Biochemist: What are the two sequences?

Structural biologist: The target is an Ig-like domain-containing protein from Archelosauria: MWMLPLWLWILFPGCVAVTGPRMVTGPEGGSVSVTCSYNWGYEMNGKFWCRKRSSVRCSDGFIIRTSGSEAKVQKGRFSIQDNHSLRVFTATMKNLTETDAGTYHCGVVINSWSDPRHAVEVIVSPAPRTATSTSCSWSA

The starting design is a 64-residue minibinder: SLAARMARYYLRLSERARRRYDRLLRLIKRDPNGPKAARYRREAERAKARGLFYYYMKNFYANQ

Predicted structure:
């Protein structure tokens, strides 16, 4: 009985269910891809990508999620795909705008109340410029 | 030490549970809508639960 709380805290100490990059950068108008890893046992669970509201909540539910299979899910400019053999899933955001910058979660769907997740900071950089179009460089 | 022996013991149990889970996952993928798939899924969830517990106990003793 008393082991149930420990089961929920198995990520502790130093063993986390979902890991990934702390930060990714993509250019405005371009795309960014985030690859997150999960521990064995979560292969058949859905994987999700969402905008962070708090350490445990998404701001408007899942932007996109897998069904538990390896089928790529595409929803507008977003996509997500799981790889069970490597235990990674990749979320992609296309046509980045300045408002896309912020913190997101990648995670594993277990139930509505306790989904393991990893926070990823998304940075949107200025669109690339050619040297021949202006005299200004990277300095400002 | 006794803690080191306990940690190795639980690590072995965790690895056994992982191997069983992997076998069950392969069986499920081979015939996901077959007559045995529901049983394999339940067995996989039990192996997962055991494996997670054993891995926690391994880390507990490793930090003694």
């Amino acid at each position: 009985m008393w082991m149930l709380p420990l089961w929920l805290w198995i990520l502790f100490p130093g063993c986390v269910a979902v890991t990934g990059p702390r930060m990714v950068t993509g250019p405005e108008g371009g795309s960014v891809s985030v690859t997150c890893s999960y521990n064995w046992g979560y292969e058949m669970n859905g994987k999700f990508w969402c905008r962070k509201r708090s350490s445990v909540r998404c701001s408007d539910g899942f932007i996109i999620r897998t069904s538990g299979s390896e089928a790529k899910v595409q929803k507008g400019r977003f996509s997500i795909q799981d790889n069970h053999s490597l235990r990674v899933f990749t979320a992609t955001m296309k046509n980045l705008t300045e408002t896309d910058a912020g913190t997101y979660h990648c995670g594993v769907v277990i139930n509505s109340w306790s989904d393991p997740r990893h926070a990823v900071e998304v940075i949107v950089s200025p669109a690339p410029r050619t040297a021949t179009s202006t005299s200004c460089s990277w300095s400002a | 030490s006794l803690a080191a022996r306990m940690a190795r013991y639980y690590l072995r149990l965790s690895e056994r549970a992982r191997r069983r889970y992997d076998r069950l996952l392969r069986l499920i993928k081979r015939d996901p809508n077959g007559p045995k798939a529901a049983r394999y899924r339940r067995e996989a969830e039990r192996a997962k639960a055991r494996g997670l517990f054993y891995y926690y106990m391994k880390n507990f003793y490793a930090n003694q």

Biochemist: Where do they meet?

Structural biologist: Two binder helices lie against the target loop from Trp40 to Met44, with the first also reaching target Glu70, His84 and Arg87. Every structure and effect on binding here is computed, not measured.

Biochemist: How would you describe the impact of changing binder lysine 48 to arginine? In the second helix, it rests on target Gly41 and Tyr42, hydrogen-bonding to the Gly41 backbone.

Structural biologist: Negative, the prediction says. No reliable pose emerges; perhaps the broader guanidinium fits poorly against the loop.

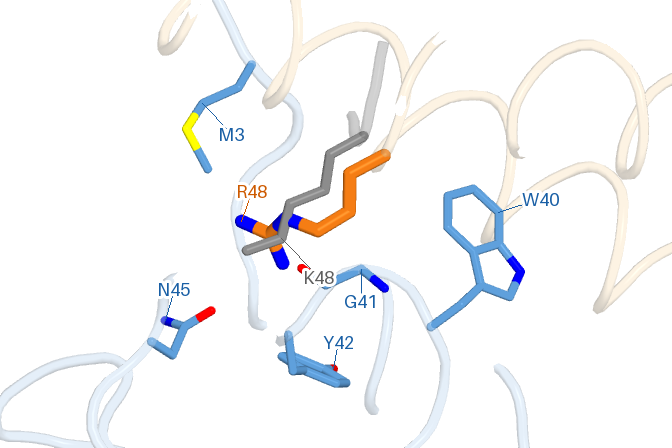
Lysine 48 to arginine near target Gly41 and Tyr42, with the old side chain gray, the new one orange and target residues blue. Dashes in these pictures mark polar contacts in a single prediction; a bond that most other predictions lack is treated as absent in the text.

Biochemist: Does alanine 47 to valine weaken the interaction? The alanine only grazes target Trp40.

Structural biologist: No, the predicted interaction is essentially unaffected, though the pose is uncertain. We keep alanine.

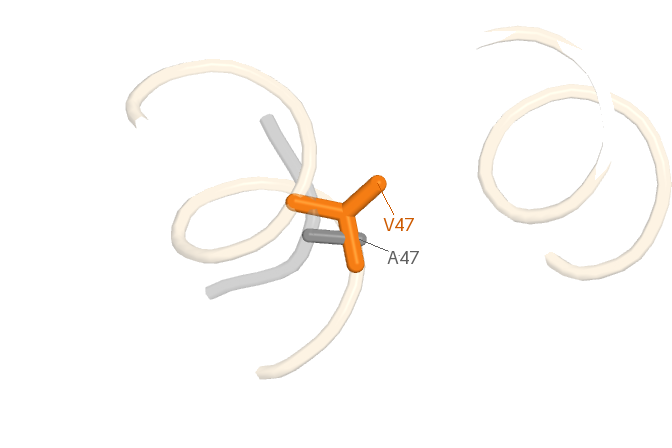
Alanine 47 to valine, with no target residue close enough to draw.

Biochemist: In the first helix, arginine 18 lies against target Trp40, near the like-charged Arg87. How does glutamine there stack up against the starting design?

Structural biologist: Behind it in the prediction, without a dependable pose. Any relief of repulsion may not repay the loss of arginine's long contact surface.

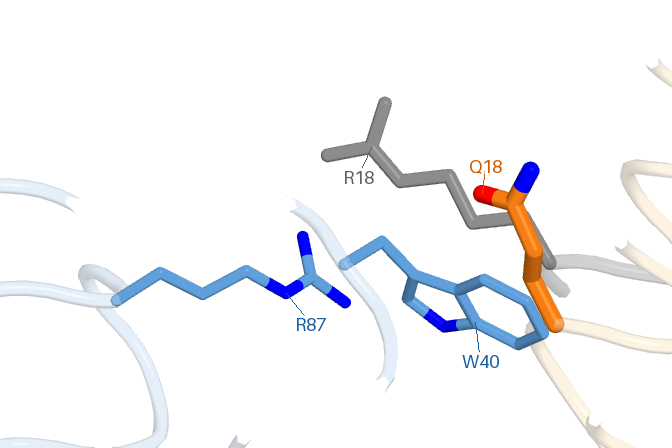
Arginine 18 to glutamine beside target Trp40 and Arg87.

Biochemist: What consequence does leucine 52 to tryptophan have? This second-helix leucine makes no lasting target contact.

Structural biologist: Predicted binding becomes stronger, making this the best design so far. The indole meets target Phe12, Trp40, Gly41 and Tyr42, and hydrogen-bonds to the Trp40 backbone. It seems to span a gap leucine could not.

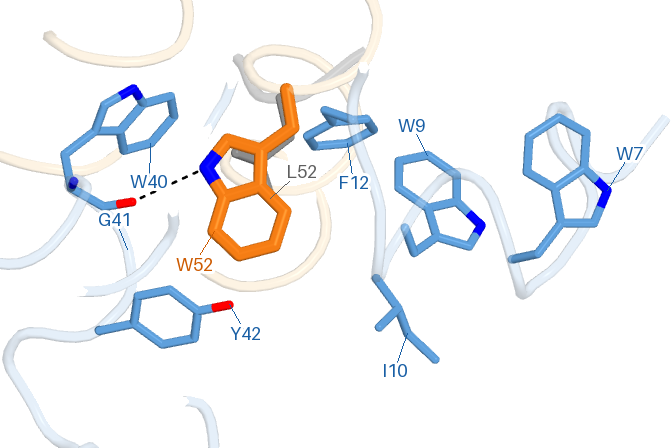
Leucine 52 to tryptophan among target Phe12, Trp40, Gly41 and Tyr42.

Biochemist: Lysine 29 forms a salt bridge with target Glu70 and a hydrogen bond with His84. Will arginine let the binder engage more strongly?

Structural biologist: No, less strongly in the model, and its placement is unresolved. The charge is preserved, so the shape of lysine's tip probably matters.

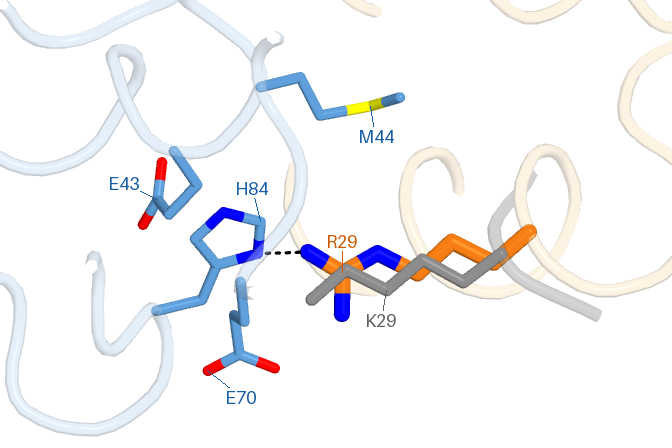
Lysine 29 to arginine near target Glu70 and His84.

Biochemist: What is the impact of tyrosine 21 to valine? That first-helix ring covers target Trp40, Gly41 and Glu43, hydrogen-bonding to Glu43 and the Gly41 backbone.

Structural biologist: Strongly negative, by prediction. No trustworthy pose results, but valine can supply neither the broad face nor the side-chain hydrogen bonds.

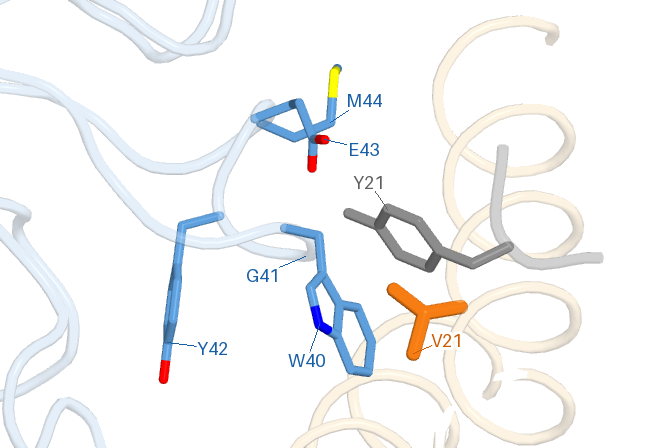
Tyrosine 21 to valine by target Trp40, Gly41 and Glu43.

Biochemist: Does changing the same tyrosine 21 to tryptophan weaken the interaction?

Structural biologist: No, the modelled interaction tightens greatly, and we carry it forward. Trp21 keeps the packing and a hydrogen bond to Glu43, and adds target Met44. The larger ring apparently outweighs losing the Gly41 hydrogen bond and binder Trp52's contact with target Phe12.

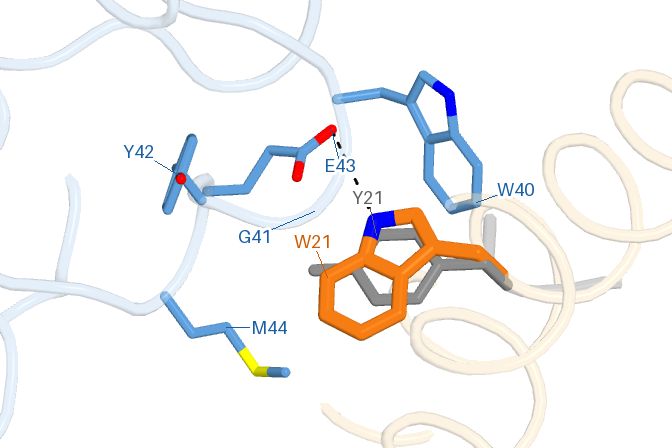
Tyrosine 21 to tryptophan against target Trp40, Gly41, Glu43 and Met44.

Biochemist: Binder arginine 41, in the second helix, just brushes target Met44. How does aspartate there compare with the best design so far?

Structural biologist: Far behind it, as computed, with no convincing pose. So faint a contact doesn't explain that. Aspartate might destabilize the helix or be repelled by target Glu43.

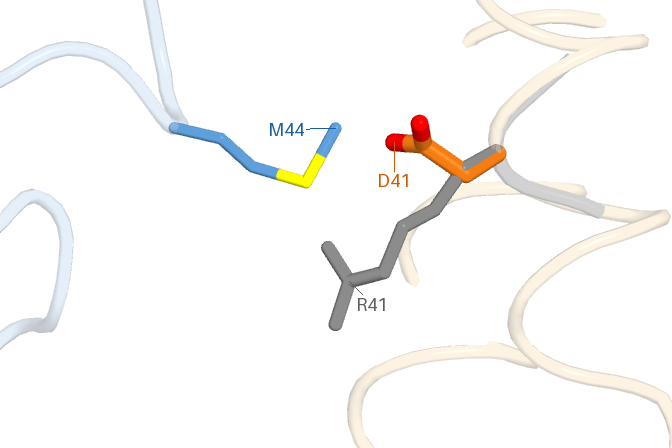
Arginine 41 to aspartate near target Met44, with the variant laid onto the earlier pose.

Biochemist: What follows from lysine 29 to tyrosine together with alanine 47 to lysine? The first holds target Glu70 and His84; the second skims Trp40.

Structural biologist: Predicted binding becomes much weaker. Tyr29 still bonds to His84, but the salt bridge disappears, while Lys47 hardly meets Trp40. Binder Trp52 also trades target Gly41 and Tyr42 for Asn39. Neither substitution can be blamed alone.

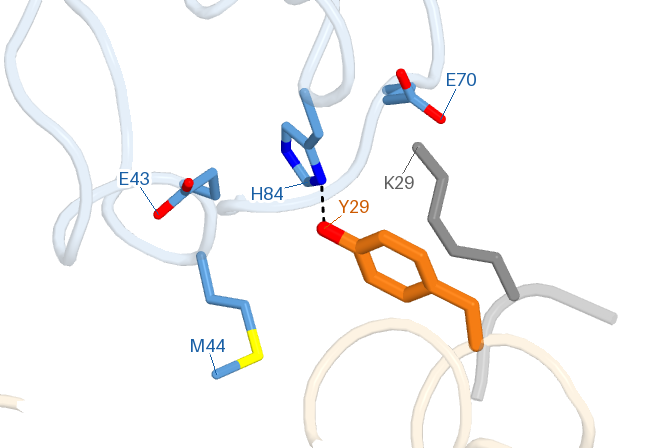
Lysine 29 to tyrosine near target Glu70 and His84.

Biochemist: Will lysine 29 to asparagine, alone at that Glu70 and His84 contact, give stronger engagement?

Structural biologist: No, weaker engagement is expected. The short, neutral amide loses Glu70 and scarcely reaches His84. With arginine also falling behind, this position seems to need lysine's charge and geometry together.

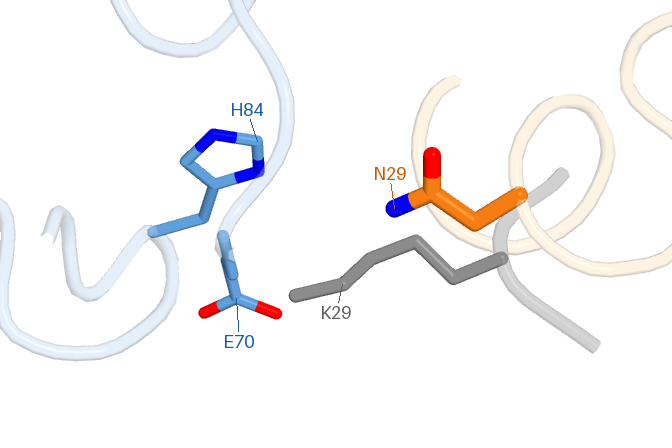
Lysine 29 to asparagine near target Glu70 and His84.

Biochemist: How would you describe the impact of arginine 18 to glutamine with tyrosine 55 to aspartate? The arginine sits on target Trp40 near Arg87, and the second-helix tyrosine now only grazes Cys15.

Structural biologist: Positive, the prediction says, and both are kept. Gln18 stays on Trp40 without the like-charge pairing, and Asp55 hydrogen-bonds to Trp40. Binder Trp52 regains target Phe12 and binder Tyr56 meets target Leu11, though Lys48 loses its hydrogen bond. Glutamine alone fell behind on an earlier design, which makes Asp55 a tempting explanation, but no trial isolates it.

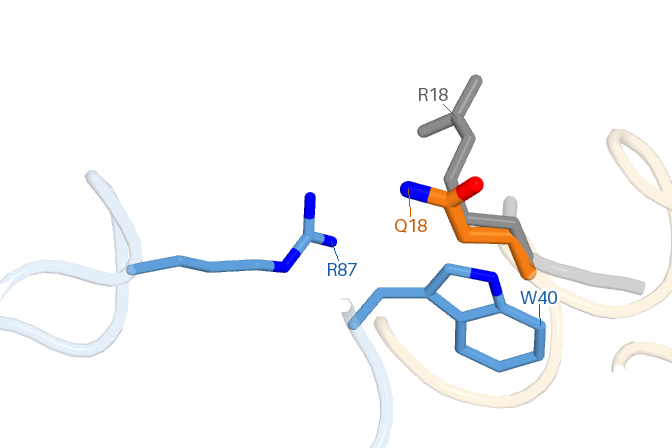
Arginine 18 to glutamine beside target Trp40 and Arg87.

Biochemist: Does glutamine 18 to tyrosine, at that Trp40 contact, weaken the interaction?

Structural biologist: Yes, it greatly weakens the predicted interaction. The pose is unreliable, but a rigid ring may not fit between target Trp40 and Arg87.

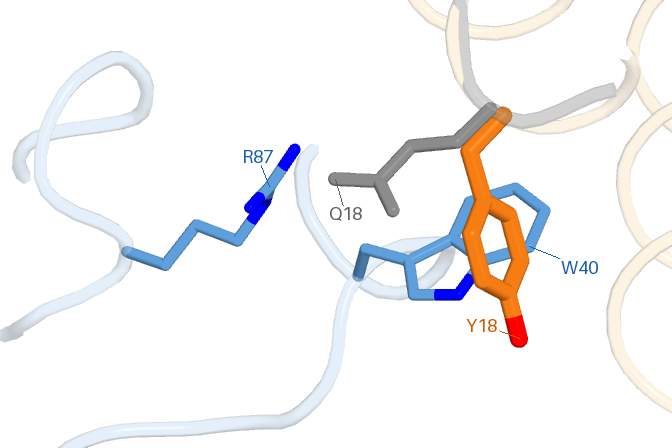
Glutamine 18 to tyrosine near target Trp40 and Arg87, with the variant laid onto the earlier pose.

Biochemist: How does alanine 47 to methionine plus tryptophan 52 to methionine stack up? The alanine skims target Trp40; the tryptophan contacts Phe12 and Trp40 through Tyr42.

Structural biologist: Far behind the best design so far, in the model. Met47 remains marginal and Met52 only brushes Tyr42. Binder Asp55 and Tyr56 lose their contacts, although Ala17 reaches target Trp40 and Lys48 recovers its hydrogen bond. Losing the indole is the likelier cause, given the leucine comparison, but the substitutions come together.

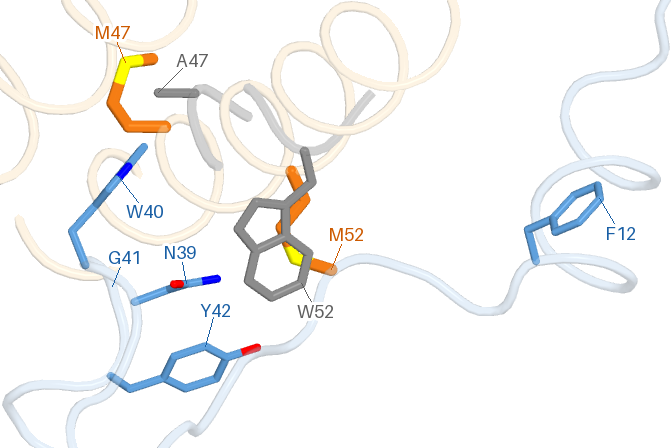
Tryptophan 52 to methionine and alanine 47 to methionine near target Phe12, Trp40 and Tyr42.

Biochemist: What consequence does binder arginine 41 to leucine have, at the fringe of target Met44?

Structural biologist: Essentially none for predicted binding, so arginine stays. Leucine is just as peripheral, while binder Tyr56 moves from target Leu11 to Phe12, which Trp52 releases. Aspartate's penalty therefore seems to come from aspartate itself, rather than from removing arginine.

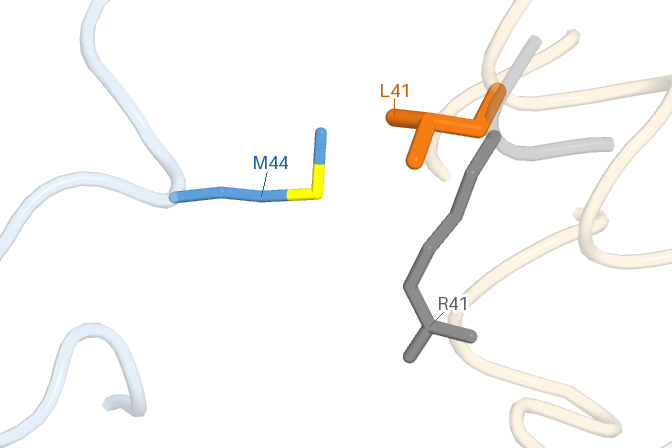
Arginine 41 to leucine near target Met44.

Biochemist: Will phenylalanine 53 to methionine with tyrosine 56 to phenylalanine strengthen engagement? Both are in the second helix, where only the tyrosine has a steady partner, target Leu11.

Structural biologist: No, the binder is expected to engage about as strongly, and neither is kept. Neither new residue holds the target, and Trp52 leaves Phe12, suggesting that the Leu11 and Phe12 contacts add little.

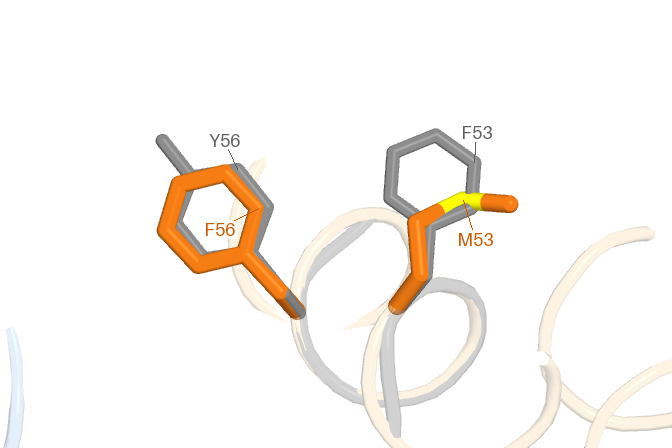
Tyrosine 56 to phenylalanine and phenylalanine 53 to methionine, with the old binder laid onto the new pose and no target residue close enough to draw.

Biochemist: And the impact of that uncontacted phenylalanine 53 becoming tyrosine?

Structural biologist: Negligible, by prediction, so phenylalanine stays. Tyr53 reaches target Trp9, and binder Tyr56 again takes Phe12 from Trp52 while leaving Leu11. These edge contacts look interchangeable.

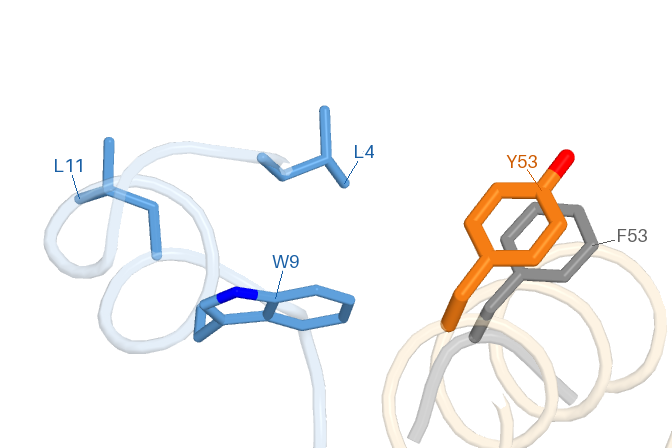
Phenylalanine 53 to tyrosine near target Trp9 and Leu11.

Biochemist: Does glutamine 18 to tryptophan, against target Trp40, weaken the interaction?

Structural biologist: Yes, severely in the prediction, leaving no credible pose. As with tyrosine, crowding is a plausible reason.

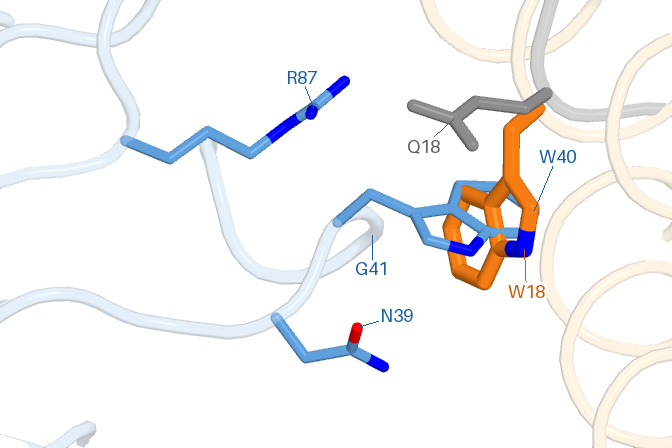
Glutamine 18 to tryptophan near target Trp40 and Arg87, with the variant laid onto the earlier pose.

Biochemist: Which design is best overall?

Structural biologist: The one with Gln18, Trp21, Trp52 and Asp55, predicted to bind far better than the start, with a confidently modelled interface: SLAARMARYYLRLSERAQRRWDRLLRLIKRDPNGPKAARYRREAERAKARGWFYDYMKNFYANQ

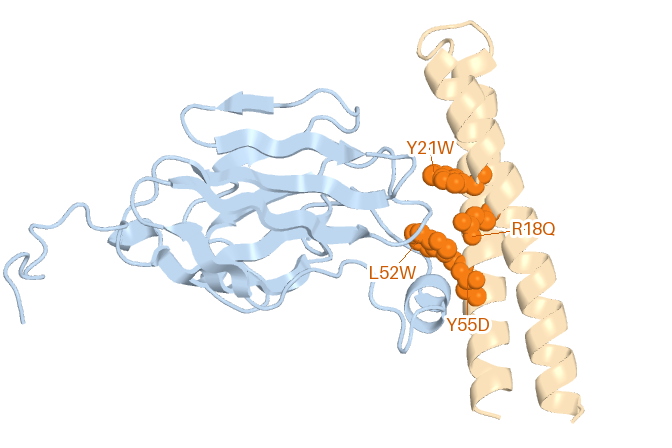
The final complex, with the target pale blue, the binder pale orange and side chains that differ from the start as orange spheres.

Biochemist: So what does this target want from a binder?

Structural biologist: The predictions favor tryptophans at binder positions 21 and 52, covering the target loop around Trp40 and Gly41 and hydrogen-bonding to Glu43 and the Trp40 backbone, respectively. They favor lysine at 29 for target Glu70 and His84, lysine over arginine at 48, and glutamine at 18 when paired with aspartate at 55.

Binder Asp22 forms a salt bridge with target Arg87, and Leu25 and Ile28 cover Met44, but none of the three is varied. Positions 53 and 56 tolerate the modest changes tried. The predictions argue against aromatic rings at 18, a small side chain at 21, replacing Lys29 and putting aspartate at binder position 41.